# Nanobody substitutions against a Caudoviricetes Recombination protein

The target was Recombination, from unclassified Caudoviricetes, possibly a single domain of it.

Target sequence: MKADDPRRYPTYDDATLKRVIDELNGRIVQLQKAKQRAKLPQMQSELHAMRMEYKRREGAAKRAKYNGQHTTNPNEAG

Starting nanobody, numbered sequentially along the chain: QVQLQESGGGLVQAGGSLRLSCAASGRSSVLVGMGWFRQAPGKEREFVTAIMMFADRTNYADSVKGRFTISRDNAKNTAYLQMNSLKPEDTAVYYCAGILTTAISDIDMYDYWGQGTQVTVSS

Computed backbone of the complex, before any changes:
């Protein structure tokens, strides 16, 4: 699965994706310390894909917050 | 560390059914995928089926397609294997495994392994 696939982690909310990133990074560090290198390239590629998706979600959230601040205050309409 | 515990193994007559469960536990129990592997006496451990925990993607070995069904319950961090139309050649120790990448059919990419549960299918 490619890093730019928009459906790569569809059921993960942002908090879950962050937890999976942390677990995978921790496992990579453990394998590096144990000098068990055979699967590290594929794991590191997956970690990169997860971090790219997380960064994409952060950018989208910042844009949504900005756009929301430029809308009419709905409480005043009430 | 993720810990995996299988249950549901046993003895069943050919044509029968069993349901295996695998619960993931530990401080962090988040996995990208969970899989089932099996090992018969004198044979290498082989892929049976796997499921992604973040999508409805599954994969099955050809020998079990149409007879076995994998499912998941994310709230319980559990995968299930429904085994129908069992044959004597399905006799093996069945292992649950967990993976942190999307390579769910590659046995060498699995990081976490259960202790195994025996399934015996008598004719």
């Amino acid at each position: 699965m490619k890093a730019d696939d928009p459906r790569r982690y569809p059921t993960y909310d942002d908090a879950t994706l962050k937890r999976v990133i942390d677990e995978l990074n921790g496992r990579i560090v453990q394998l590096q310390k144990a000098k068990q290198r055979a699967k590290l390239p594929q794991m590191q590629s997956e970690l990169h894909a997860m971090r790219m998706e997380y960064k994409r979600r952060e950018g989208a959230a910042k844009r949504a917050k900005y756009n929301g601040q430029h809308t009419t205050n709905p409480n005043e309409a009430g | 560390q993720v810990q995996l515990q299988e249950s549901g193994g046993g003895l069943v007559q050919a044509g029968g059914s069993l349901r295996l469960s695998c619960a993931a536990s530990g401080r962090s129990s988040v996995l990208v995928g969970m899989g089932w592997f099996r090992q018969a006496p004198g044979k290498e451990r082989e892929f049976v089926t796997a499921i992604m925990m973040f999508a409805d993607r599954t994969n099955y070995a050809d020998s079990v397609k149409g007879r076995f069904t994998i499912s998941r319950d994310n709230a319980k961090n559990t995968a299930y294997l429904q085994m129908n139309s069992l044959k004597p050649e399905d006799t093996a120790v069945y292992y649950c495994a967990g993976i942190l990448t999307t390579a769910i059919s590659d046995i060498d990419m699995y990081d976490y392994w259960g202790q195994g549960t025996q399934v015996t299918v008598s004719s």

All structures and binding outcomes here were predicted computationally, and none was measured.

## CDR1 and the flanks of CDR2 and CDR3

The first trial, L31M in the binder's CDR1, left computed binding about the same. Both leucine and methionine hydrogen-bonded to target Y12 through the backbone, which probably explains why the side chain mattered little. The starting design remained the current lead.

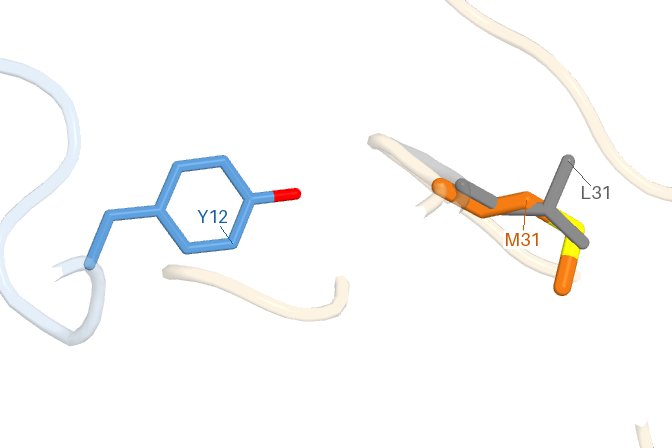
Binder substitution L31M near target Y12, with the old side chain gray, the new one orange and target residues blue. Only one of the repeated predictions is pictured each time, with dashes for its possible hydrogen bonds; the description keeps to bonds found in a majority of the models.

Next came M52Q in CDR2 with Y112K in CDR3, and the predicted effect was positive. Neither residue at position 52 made lasting contact with the target. Y112 had hydrogen-bonded to target E23, whereas lysine found no steady partner, and binder D111 lost its salt bridge to target K39. These losses do not explain the gain, and neither substitution can be credited alone. Both were carried forward.

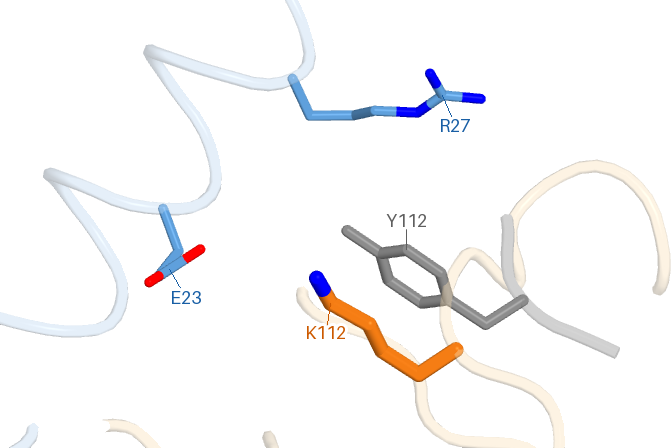
Binder substitution Y112K, with target E23 and R27.

## CDR3 and the CDR2 turn

T101P in CDR3 was strongly disfavored by the calculation. Threonine had rested against the target's helical residues M43 and E46, while the proline variant could not be placed reliably. Proline removes a backbone NH and restricts the chain, so it may have distorted this part of the loop.

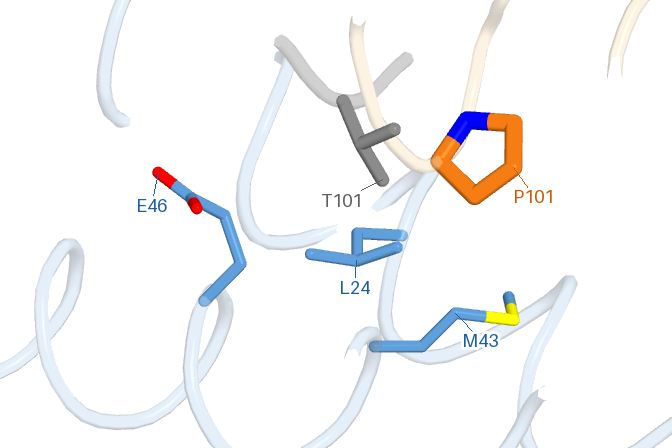
Binder substitution T101P, with target L24, M43 and E46.

With A55S in CDR2, computed binding went down. Alanine and serine each only grazed target T11, so the contacts offer no clear reason why the added hydroxyl was unwelcome.

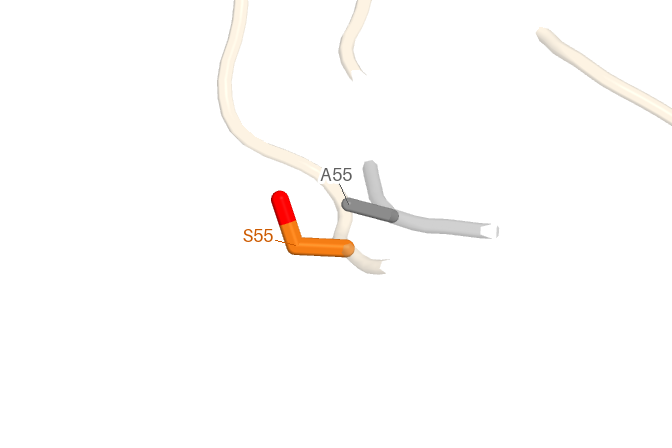
Binder substitution A55S, with no target residue close enough to be drawn.

L100I in CDR3 underperformed by a wide margin in silico. Leucine had nestled against target E23 and L24, but the isoleucine variant gave no dependable binding arrangement. The two are equally large and similarly hydrophobic, which points to shape: isoleucine branches closer to the backbone and may have fitted poorly against the helix.

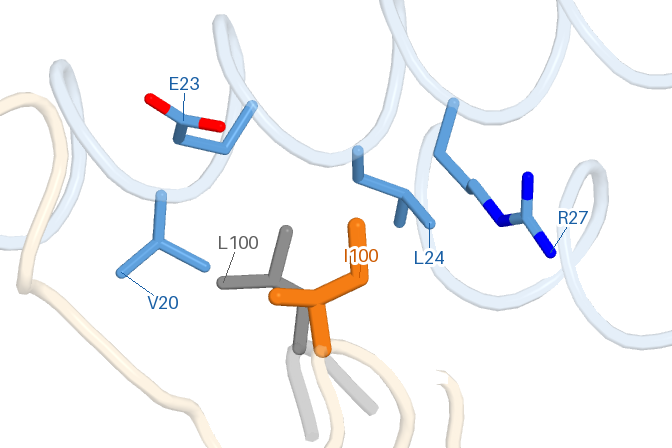
Binder substitution L100I, with target V20, E23, L24 and R27.

D56P in CDR2 was expected to enhance affinity greatly. Aspartate had no persistent target contact, whereas proline lay against target T11 and the nanobody shifted its pose. Binder F54 gained contact with target V20 as binder V30 lost it, and binder D111 came to lean on target K39. Binder K112 also ended up near the similarly charged target R27.

The proline ring plausibly supplied a small nonpolar surface while stiffening CDR2 in a useful shape. This variant became the current lead.

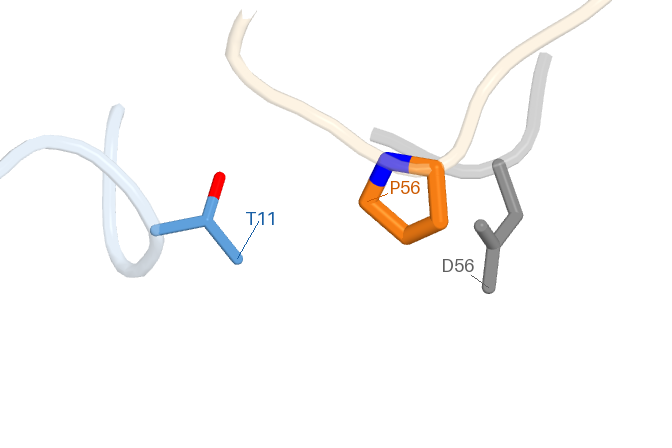
Binder substitution D56P, with target T11.

The calculation was essentially indifferent to D108S in CDR3. Aspartate and serine both merely brushed target K39, suggesting that this negative charge contributed little despite the nearby lysine. The current lead kept D108.

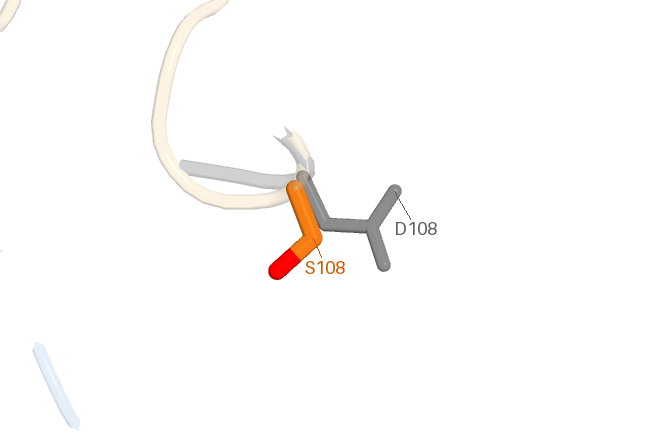
Binder substitution D108S, with no target residue close enough to be drawn.

Combining P56V in CDR2 with T102N in CDR3 had a strongly negative predicted effect. Valine did not maintain the proline's contact with target T11. T102 had fitted against target E46 and hydrogen-bonded to it through both backbone and side chain, while asparagine kept only the side-chain bond.

Elsewhere, binder Y110 gained a backbone hydrogen bond to target K39, and binder D111 lost contact with that lysine. Both substituted sites gave something up, so the cost cannot be assigned to either one.

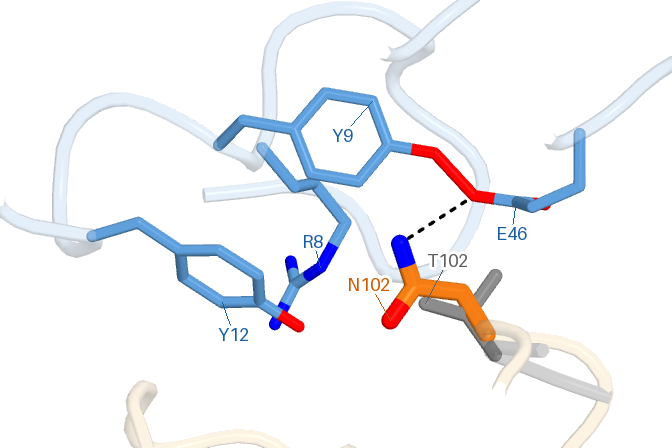
Binder substitution T102N, with target R8, Y9, Y12 and E46.

Computed binding fell sharply with F54L in CDR2. Leucine preserved the backbone hydrogen bond to target T11 and the contacts with target Y12 and T16, but it did not reach target V20. Binder V30 picked up that valine, and the packing of binder D111 moved from target K39 to R27. The larger aromatic ring seems better able to span this patch between the target's loop and helix.

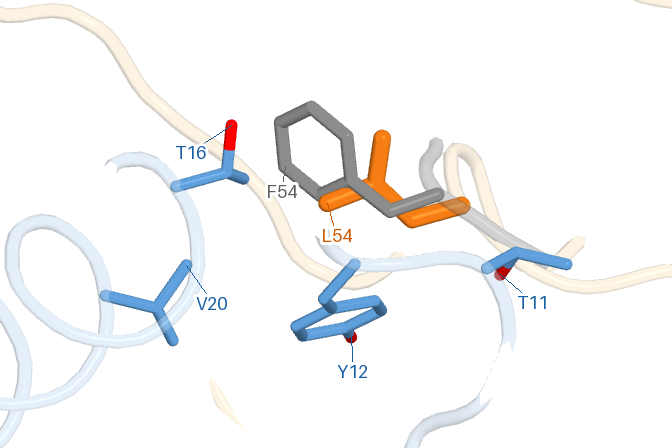
Binder substitution F54L, with target T11, Y12, T16 and V20.

## The base of CDR3, facing target R27

D111Y was expected to reduce affinity substantially. Aspartate had formed a salt bridge with target R27 and touched target K39, while tyrosine simply lay against R27. Binder D106 gained a salt bridge to target K39, binder F54 lost target V20, and binder K112 no longer sat close to target R27. The new salt bridge and the relief of like charges apparently could not make up for the losses.

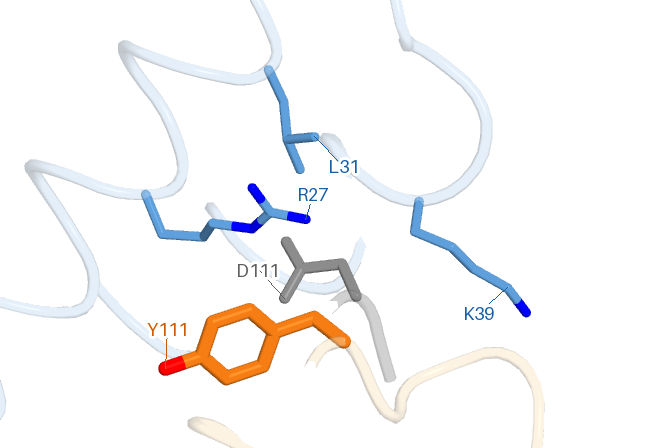
Binder substitution D111Y, with target R27, L31 and K39.

The CDR3 pair A103I and D111N also underperformed heavily in silico. Isoleucine made fuller contact with target Q42, which alanine had only skimmed. Asparagine stayed against target R27, but without the salt bridge or the contact with target K39, and binder F54 lost its backbone hydrogen bond to target T11.

Asparagine is nearly the size of aspartate, so the result fits a need for negative charge at position 111, although A103I may share the responsibility.

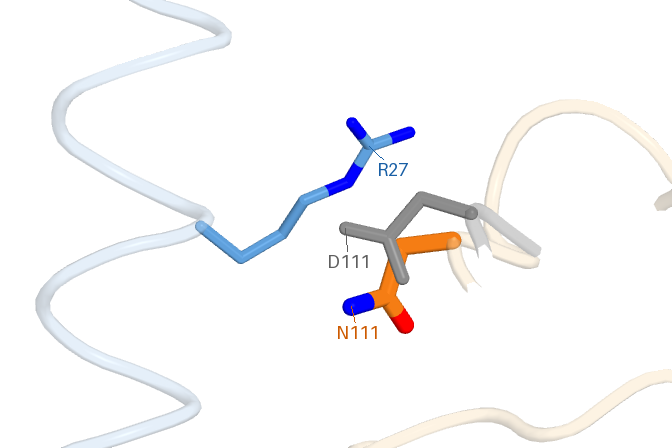
Binder substitution D111N near target R27, with the old binder laid onto the new pose.

## Across the three binding loops

For V30N in CDR1, the predicted effect was strongly negative. Valine had sat against target R19 and E23, and asparagine retained only E23. Although both target residues are charged, their side chains have nonpolar stems, which probably suit valine better than a polar amide.

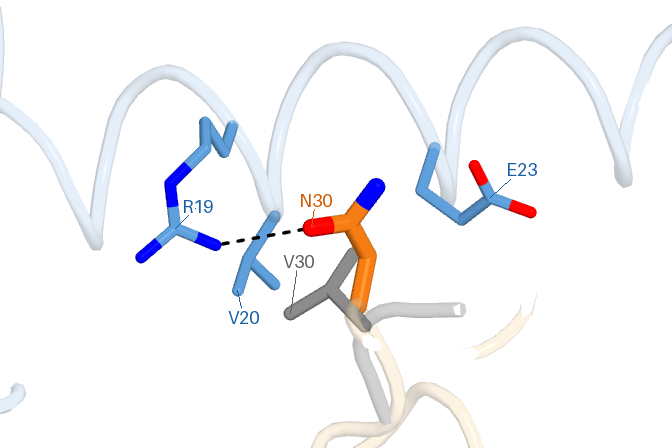
Binder substitution V30N, with target R19, V20 and E23.

T101D together with Y110W, both in CDR3, sent computed binding far down. T101 had contacted target M43 and E46, and Y110 had only glanced off target K39. The variant had no trustworthy pose, so its contacts could not be read. Aspartate might be repelled by target E46 and tryptophan might crowd the loop, but this trial could not separate those possibilities.

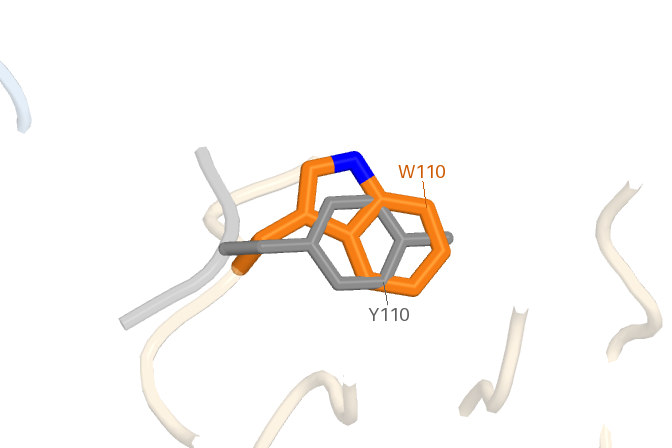
Binder substitution Y110W, laid onto the earlier design's pose, with no target residue close enough to be drawn.

P56A in CDR2 was disfavored by the calculation. Alanine lost the contact with target T11, and binder F54 came away from target V20. Both contacts had arrived with the proline, supporting the idea that its ring touched the target and also helped position F54.

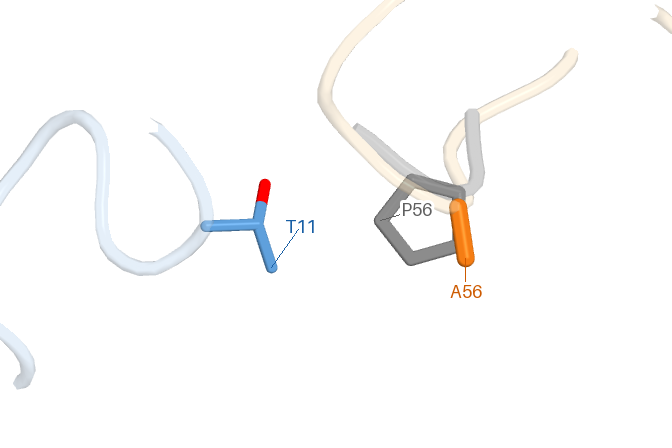
Binder substitution P56A, with target T11.

Y110E in CDR3 was predicted to reduce affinity severely. Tyrosine had made only marginal contact with target K39, yet the glutamate variant yielded no reliable complex. Direct contacts do not account for a loss this large. Tyrosine may instead have supported the shape of CDR3, and a nearby target lysine was evidently not enough to make an acid useful here.

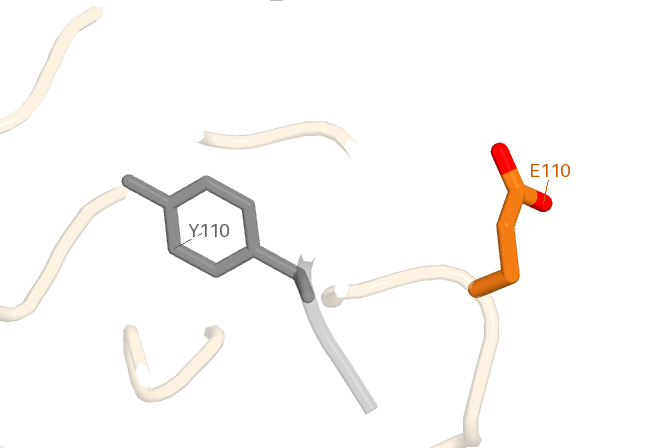
Binder substitution Y110E, laid onto the earlier design's pose, with no target residue close enough to be drawn.

A trial of S28D in CDR1 with A55R in CDR2 came out far behind in silico. Position 28 traded a hydrogen bond to target E23 for a salt bridge to target R19. At position 55, arginine reached target P6, where alanine had just skirted target T11.

The new contacts looked attractive, but aspartate near target E23 or extra bulk in the CDR2 turn may have outweighed them. Neither substitution was tested alone.

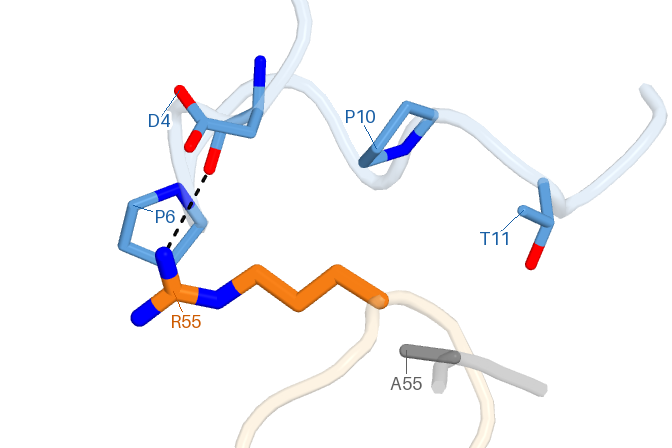
Binder substitution A55R, with target D4, P6, P10 and T11.

The calculation weighed heavily against R57Y in CDR2. Neither arginine nor tyrosine held a consistent target contact. Over in CDR3, the packing of binder D111 switched from target K39 to R27, and binder K112 was no longer close to that arginine. These distant changes leave the large drop unexplained.

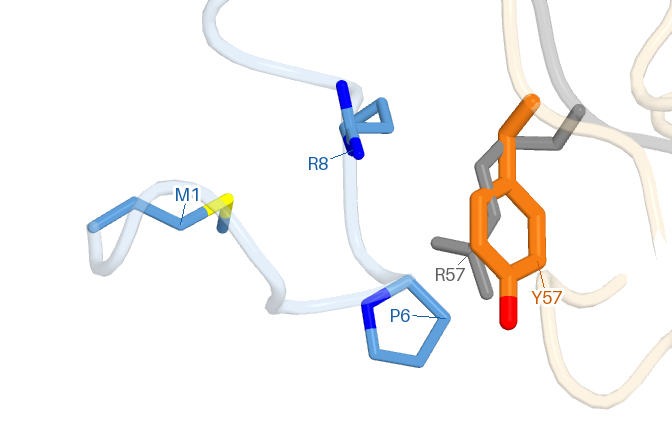
Binder substitution R57Y, with target M1, P6 and R8.

With T101H and M109Q together in CDR3, computed binding dropped steeply. T101 had lain against target M43 and E46, and M109 against target K39 and Q42, but the variant could not be positioned with confidence. Histidine is bulkier than threonine and glutamine is more polar than methionine, so either could have upset the fit along this helix.

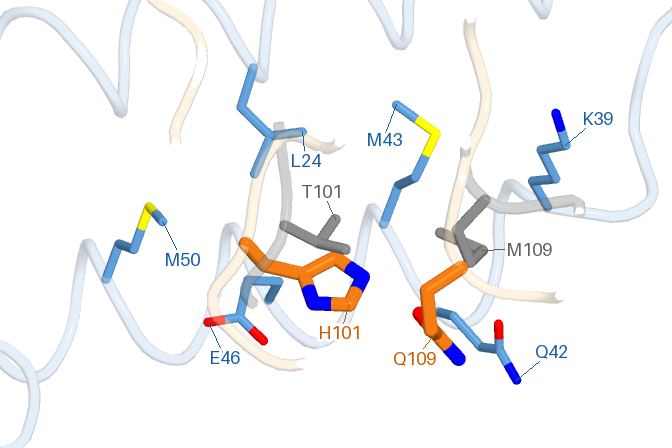
Binder substitutions T101H and M109Q, with target L24, K39, Q42, M43, E46 and M50.

## The interface as a whole

The best design overall carried M52Q, D56P and Y112K. It far outperformed the starting nanobody in silico, and its interface was predicted with confidence.

Final nanobody: QVQLQESGGGLVQAGGSLRLSCAASGRSSVLVGMGWFRQAPGKEREFVTAIQMFAPRTNYADSVKGRFTISRDNAKNTAYLQMNSLKPEDTAVYYCAGILTTAISDIDMYDKWGQGTQVTVSS

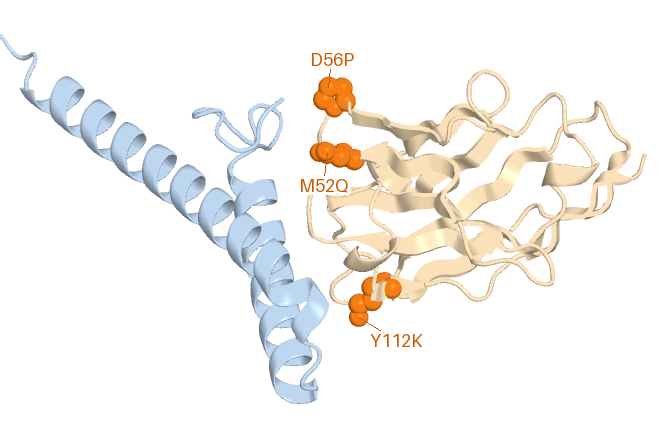
The whole final complex, with the target pale blue, the binder pale orange and side chains that differ from the start as orange spheres.

Against the target's loop at T11 and Y12 and the adjoining helix, the predictions favor a large aromatic at binder position 54 that reaches target V20, with proline at 56 against target T11. Along that helix, they favor a compact nonpolar valine at 30 against target R19 and E23, leucine at 100 against target E23, L24 and R27, and an acid at 111 paired with target R27.

On the stretch from target K39 to E46, the modelled interface relies on small binder threonines at 101 and 102, the latter hydrogen-bonding to target E46, and on methionine at 109. Binder S28 adds a hydrogen bond to target E23, and binder V32 covers target V20. The preferences at 28, 102 and 109 are less certain because those positions were changed only in pairs, and 32 was never varied.

The predictions argue against isoleucine at 100, proline at 101, a smaller side chain at 54, a polar amide at 30 and removing the charge at 111. They also favor keeping binder A55, R57 and Y110, where substitutions were costly despite little direct contact. Only the conservative L31M and the peripheral D108S left computed binding about unchanged.